User: My target is a putative transcriptional repressor from Vitreoscilla, and the site spans several helices and adjoining loops. My binder is a nanobody.

Target: MTTAINRAIEIAGSQAKLAKAIGKTKQTVHSYVKGYIQIAPSTALDIENVTGVSAADLVFEPLRKNRK

Starting nanobody: QVQLQESGGGLVQAGGSLRLSCAASGRTFSDIIMGWFRKAPGKEREFVAAIFLPKLPTYYADSVKGRFAFSRDNAKNTVYLQMNSLKPEDTAVYYCVAFAEDDDDGDHHIVYTYWGQGTQVTVSS

In silico complex, binder last:
Amino acid sequence: MTTAINRAIEIAGSQAKLAKAIGKTKQTVHSYVKGYIQIAPSTALDIENVTGVSAADLVFEPLRKNRK
Amino acid sequence: QVQLQESGGGLVQAGGSLRLSCAASGRTFSDIIMGWFRKAPGKEREFVAAIFLPKLPTYYADSVKGRFAFSRDNAKNTVYLQMNSLKPEDTAVYYCVAFAEDDDDGDHHIVYTYWGQGTQVTVSS
Repeated sequence: MTTAINRAIEIAGSQAKLAKAIGKTKQTVHSYVKGYIQIAPSTALDIENVTGVSAADLVFEPLRKNRK
Repeated sequence: QVQLQESGGGLVQAGGSLRLSCAASGRTFSDIIMGWFRKAPGKEREFVAAIFLPKLPTYYADSVKGRFAFSRDNAKNTVYLQMNSLKPEDTAVYYCVAFAEDDDDGDHHIVYTYWGQGTQVTVSS
């Protein structure tokens, strides 16, 4: 199963490399992968700018399953 | 707090058109992100369309691309979804959603998500 955040990590090379490219910690990127925190739209745009992965996919994929 | 109010739903024959509106109140949000989801009975919630800030591209689900047009009136804090060439499979409750972020909380932004109560769209064949 390949979520949008995992596709972005693959393109960047690692969680640490993605984190550095978007100005976040590796711990924050790990939290996105686990679904512990929601990817903010502004951060999703940064990820798209670095990786080409759609910001809409990054923001909206989790909302398809969890309404809250 | 932000409150969202959808309107414009109804019953329409296949091939017809409807225009949904979603008005945000409680705060003026010139920089909030707005979107539409829909829920049909027995199906998971489906993304329909979103606008990321006024100057950034609008995103559409493949199933509605070319038929639906999303627009925003910043002065009224309102978004519109023009739905053309409607099909029976478009039948659903349509929900407006809005996102606000903290300005800065250090490493990541806290996201506040607001949902409307929904408006029913029914497309008869």

How should I read the outcomes?

Expert: Every structure and every change in binding comes from a computer model's assessment of the interface, not from measurement. Each candidate mutates the incumbent, the best nanobody so far, and is compared with it. Numbering is sequential along each chain, not an antibody scheme.

User: What does Phe52Ile + Tyr59Phe do?

Expert: Both sit in CDR2. Phe52 rests against target Pro41, Leu45, Ala55, Ala56, Val59 and Phe60, while Tyr59 touches target Ala56 and hydrogen-bonds to Glu48. Predicted binding is reduced. No reliable pose emerges, so blaming the missing ring or hydroxyl is only a guess.

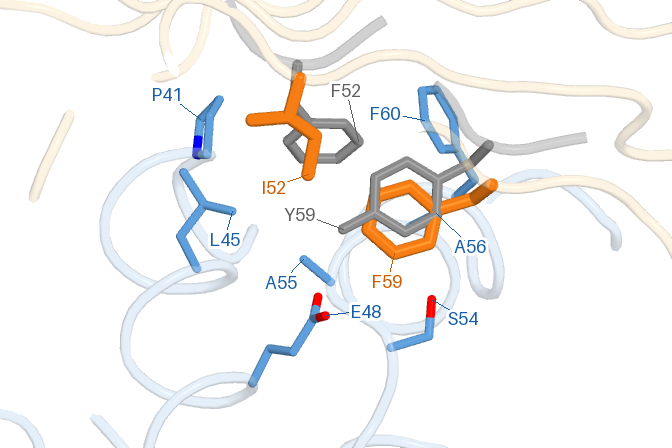
Phe52Ile + Tyr59Phe near target Pro41, Glu48 and Phe60, with old side chains gray, new ones orange and target residues blue. Throughout, dashed lines are the polar contacts of just the one model drawn; only those that persist from model to model count as bonds in the text.

User: And Tyr59Phe + Glu101Leu?

Expert: Tyr59 bonds to target Glu48; Glu101, in CDR3, touches target Ala40 and Pro41 and hydrogen-bonds to Ser42's side chain and backbone. The modelled interaction gets weaker, again without a dependable pose. Both mutations remove hydrogen-bonding groups, and either could be responsible.

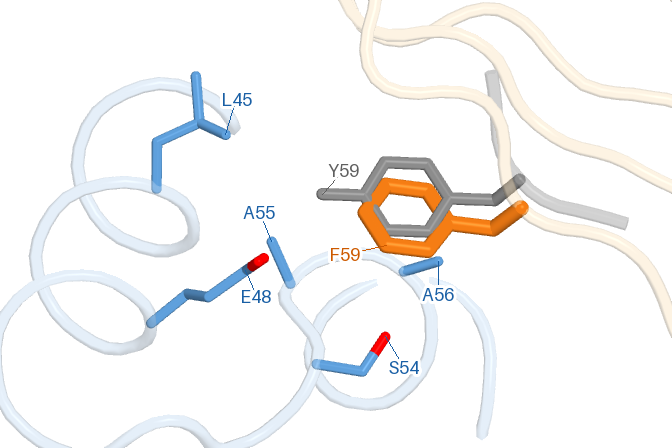
Tyr59Phe beside target Glu48 and Ala56.

User: What about Val111Gly?

Expert: Val111, in CDR3, lies against target Gln38 and Ala40. Predicted binding is essentially unchanged, so valine stays. Glycine makes a backbone hydrogen bond with target Gln38, and binder His109 gains contacts, perhaps offsetting the lost packing.

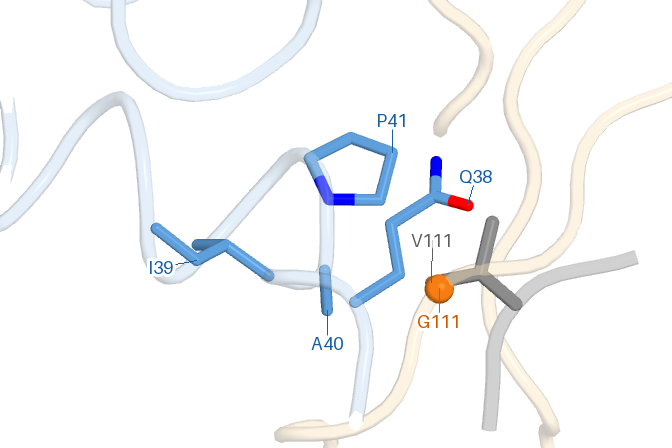
Val111Gly beside target Gln38 and Ala40.

User: How does Asp107Glu fare?

Expert: Asp107, in CDR3, hydrogen-bonds to target Lys24, Thr25 and Thr28. Predicted affinity holds about level, and the starting design remains the incumbent. Glutamate keeps those bonds, suggesting that either acid fits.

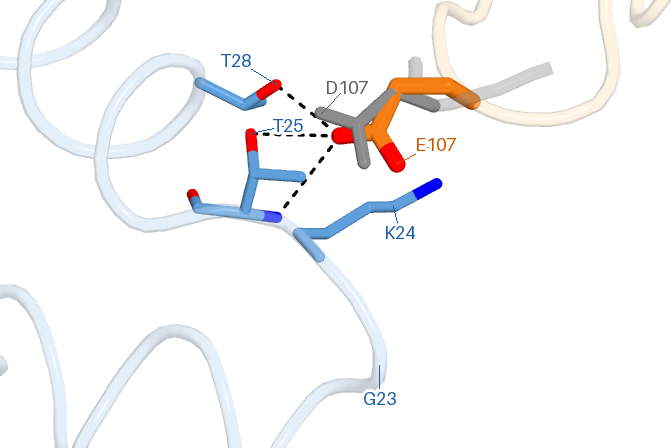
Asp107Glu with target Lys24, Thr25 and Thr28.

User: What happens with Ile32Ala + Leu56Gly?

Expert: Neither Ile32 in CDR1 nor Leu56 in CDR2 touches the target consistently. The modelled interaction gets stronger, making this the incumbent. Ala32 just grazes target Pro41, and Gly56 has no lasting contact. Binder Val97 gains target Phe60, while binder Phe52 loses target Ala56 and Val59. Smaller side chains may let the loops settle differently, but neither mutation can be credited alone.

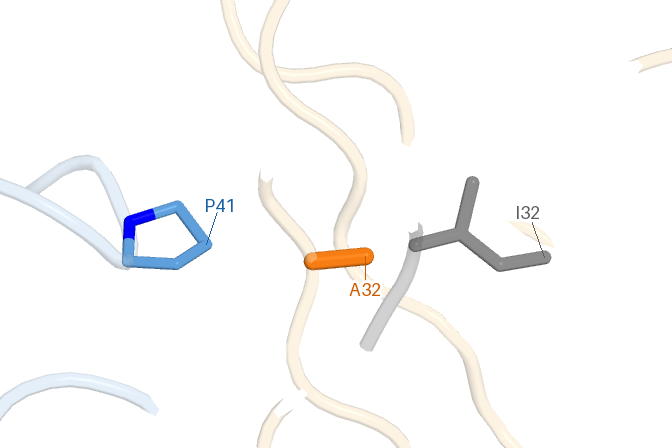
Ile32Ala near target Pro41.

User: And Asp31Pro?

Expert: Asp31, in CDR1, has no stable target partner. Predicted binding stays about the same, so the mutation is dropped. Proline finds no partner either, which may explain the indifference.

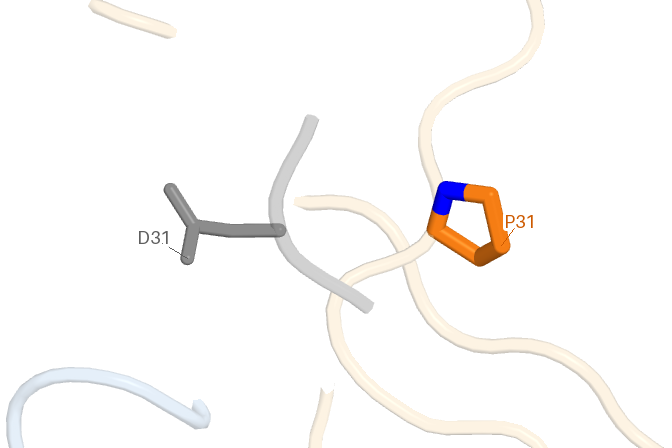
Asp31Pro, with the old binder laid onto the new pose and no target residue close enough to draw.

User: What does Asp107Ser + Val111Lys do?

Expert: Asp107 bonds to target Lys24, Thr25 and Thr28, and Val111 touches target Gln38 and Ala40. Predicted affinity falls. Ser107 loses that whole network, while Lys111 lies against target Ile37 and Gln38. The lost hydrogen bonds are a plausible cause, though lysine may contribute.

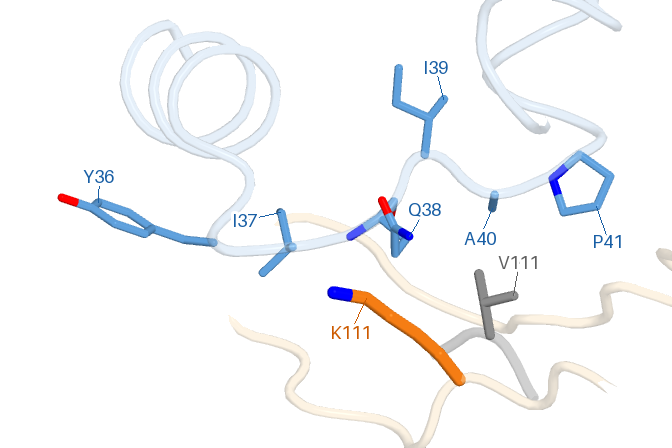
Val111Lys near target Ile37, Gln38 and Ala40.

User: How about Tyr59Glu + Glu101Ile?

Expert: Tyr59 and Glu101 hydrogen-bond to target Glu48 and Ser42, respectively. This candidate is expected to be a weaker binder. Glu59 bonds to target Ser54 but brings negative charge near target Glu48 and Asp57. Ile101 keeps only target Ala40, with binder Asp31 taking up Ser42. Charge repulsion and the loss of Glu101's bonds could both matter.

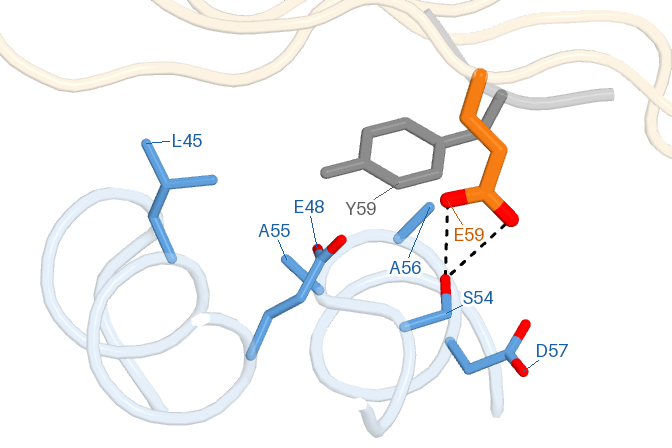
Tyr59Glu among target Glu48, Ser54 and Asp57.

User: And Gly35Val + Glu101Asp?

Expert: Gly35, in CDR1, only brushes target Phe60, while Glu101 reaches target Ala40, Pro41 and Ser42. Predicted binding is reduced. Val35 now meets target Phe60, but binder Phe37 loses both it and Leu63. Asp101 keeps only target Ala40, and binder Asp31 again bonds to Ser42. Aspartate may be too short, valine may crowd its neighbor, or both.

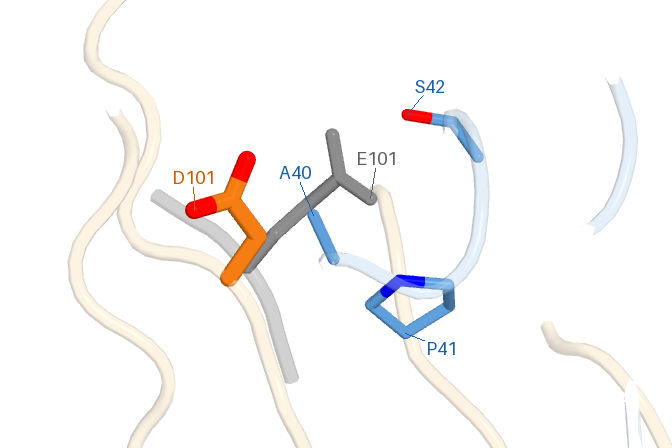
Glu101Asp beside target Ala40, Pro41 and Ser42.

User: What comes of Lys55Thr + Tyr59Trp?

Expert: Lys55, in CDR2, makes no lasting contact; Tyr59 touches target Glu48 and Ala56. Predicted affinity rises, and both mutations join the incumbent. Thr55 remains unengaged, while Trp59 keeps the hydrogen bond to target Glu48 and spreads over Leu45, Ala55 and Ala56. A larger ring that still donates a hydrogen bond probably suits this patch, although the pair does not isolate it.

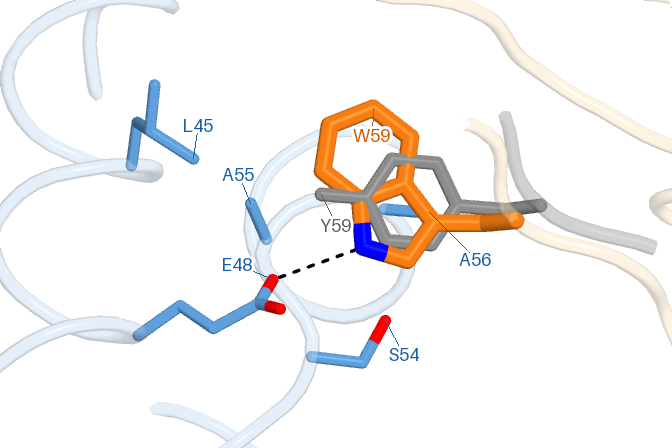
Tyr59Trp with target Leu45, Glu48, Ala55 and Ala56.

User: What about Val97Tyr?

Expert: Val97, at the base of CDR3, touches target Phe60. The modelled interaction gets weaker. Tyrosine touches the same residue, so the contacts do not explain the result; it may simply be too bulky.

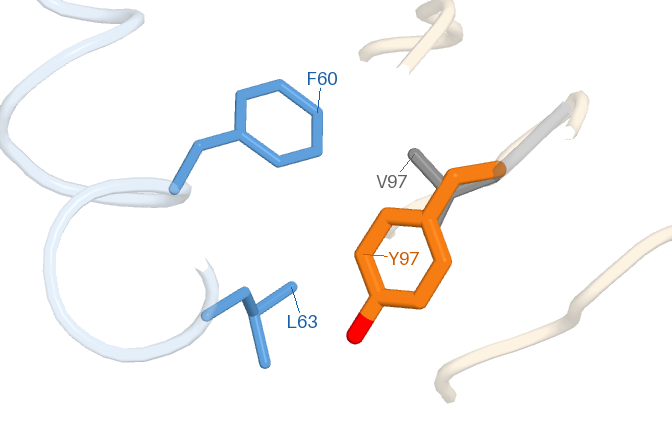
Val97Tyr near target Phe60 and Leu63.

User: And Phe99Ile?

Expert: Phe99, in CDR3, sits against target Val59, Phe60 and Leu63. Predicted binding is improved, and this candidate becomes the incumbent. Ile99 touches target Pro41 and Phe60, while binder Trp59 loses target Leu45. The smaller, branched side chain presumably fits this nonpolar surface more comfortably.

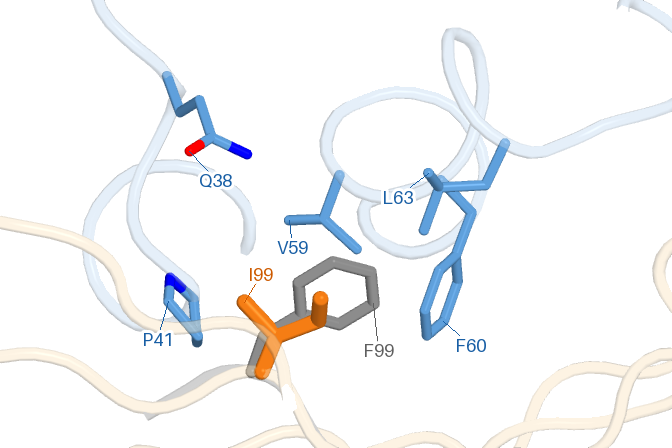
Phe99Ile among target Pro41, Val59, Phe60 and Leu63.

User: How does Ile33Ala fare?

Expert: Ile33, in CDR1, now contacts target Pro41, Val59 and Phe60. Predicted affinity falls. Alanine keeps Pro41 and Phe60 but misses Val59. Although binder Phe52 picks up that contact, a methyl group probably leaves the space underfilled.

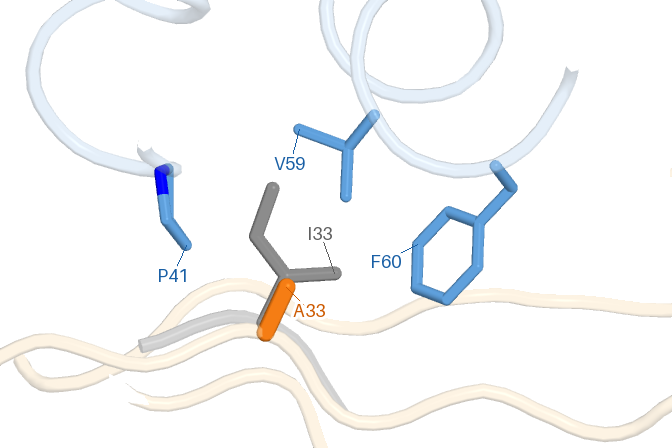
Ile33Ala facing target Pro41, Val59 and Phe60.

User: What does Ile33Val + Ala50Phe do?

Expert: Ile33 covers that same patch, and Ala50, in CDR2, touches target Phe60. This candidate is expected to be a far weaker binder. Val33 misses target Val59. Phe50 meets target Phe60, which loses contact with binder Phe47 and Val97. The new ring may wedge the cluster apart, though the shortening at position 33 may share the blame.

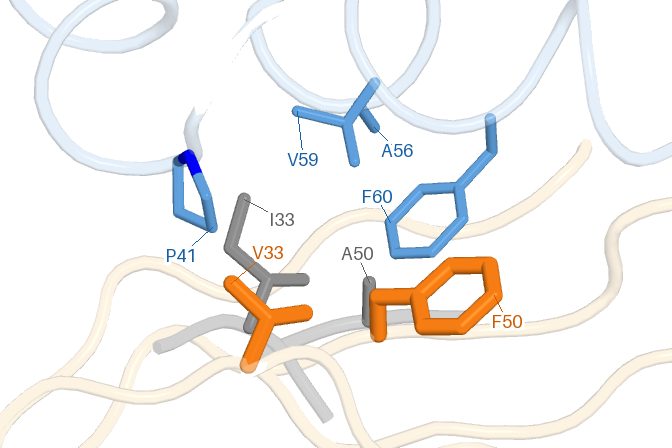
Ile33Val + Ala50Phe around target Pro41, Val59 and Phe60.

User: How about Trp59Tyr + Gly106Asp?

Expert: Trp59 engages target Glu48, Ala55 and Ala56, whereas Gly106, in CDR3, has no regular partner. The modelled interaction gets weaker. Tyr59 keeps the Glu48 bond but loses Ala55, and Asp106 makes no lasting contact. Reduced ring coverage is a likely cause, though replacing glycine could also alter the loop.

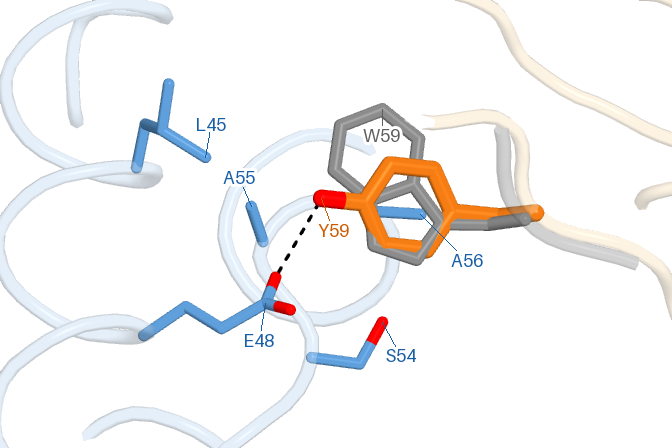
Trp59Tyr beside target Glu48, Ala55 and Ala56.

User: And Trp59Tyr + Tyr112Thr?

Expert: Trp59 has those same partners, and Tyr112, in CDR3, has no consistent one. Predicted binding is reduced. Tyr59 again loses target Ala55, and Thr112 stays unengaged. Similar results with different companion mutations point toward tryptophan mattering, without proving it.

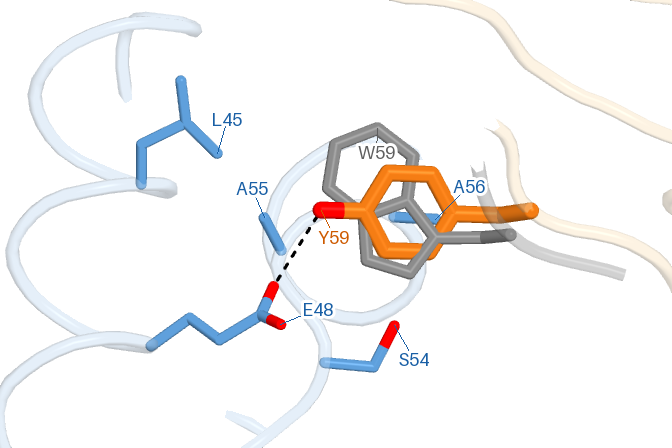
Trp59Tyr near target Leu45, Glu48 and Ala55.

User: Which design is best overall?

Expert: The incumbent carrying Ile32Ala + Lys55Thr + Leu56Gly + Tyr59Trp + Phe99Ile. It is expected to be a far stronger binder than the starting nanobody, and its interface is predicted with confidence.

Final nanobody: QVQLQESGGGLVQAGGSLRLSCAASGRTFSDAIMGWFRKAPGKEREFVAAIFLPTGPTWYADSVKGRFAFSRDNAKNTVYLQMNSLKPEDTAVYYCVAIAEDDDDGDHHIVYTYWGQGTQVTVSS

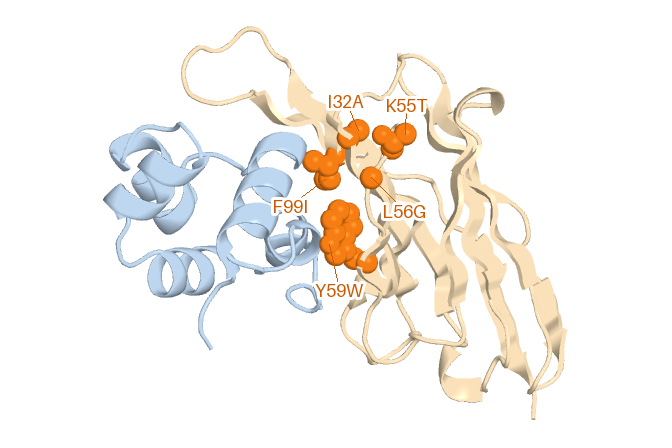
The final complex, with the target pale blue, the binder pale orange and side chains that differ from the start as orange spheres.

User: What does this target want from a binder?

Expert: The predictions favor a closely fitted nonpolar surface around target Pro41, Phe60 and Leu63. The binder supplies it through Ile33, Ala50, Phe52, Val97 and Ile99, backed by framework Phe37, Phe47 and Trp115. Size matters in both directions: isoleucine is preferred to alanine at 33 and to phenylalanine at 99, and valine to tyrosine at 97.

Around that core, they favor hydrogen bonds from binder Trp59 to target Glu48, from binder Glu101 to target Ser42, and from either acid at binder position 107 to target Thr25 and Thr28.

They argue against added bulk at binder positions 35 and 50, phenylalanine or an acid at 59, a shorter or nonpolar side chain at 101, and serine at 107. Those cautions, like the preference for tryptophan, are less certain because they rest on paired mutations.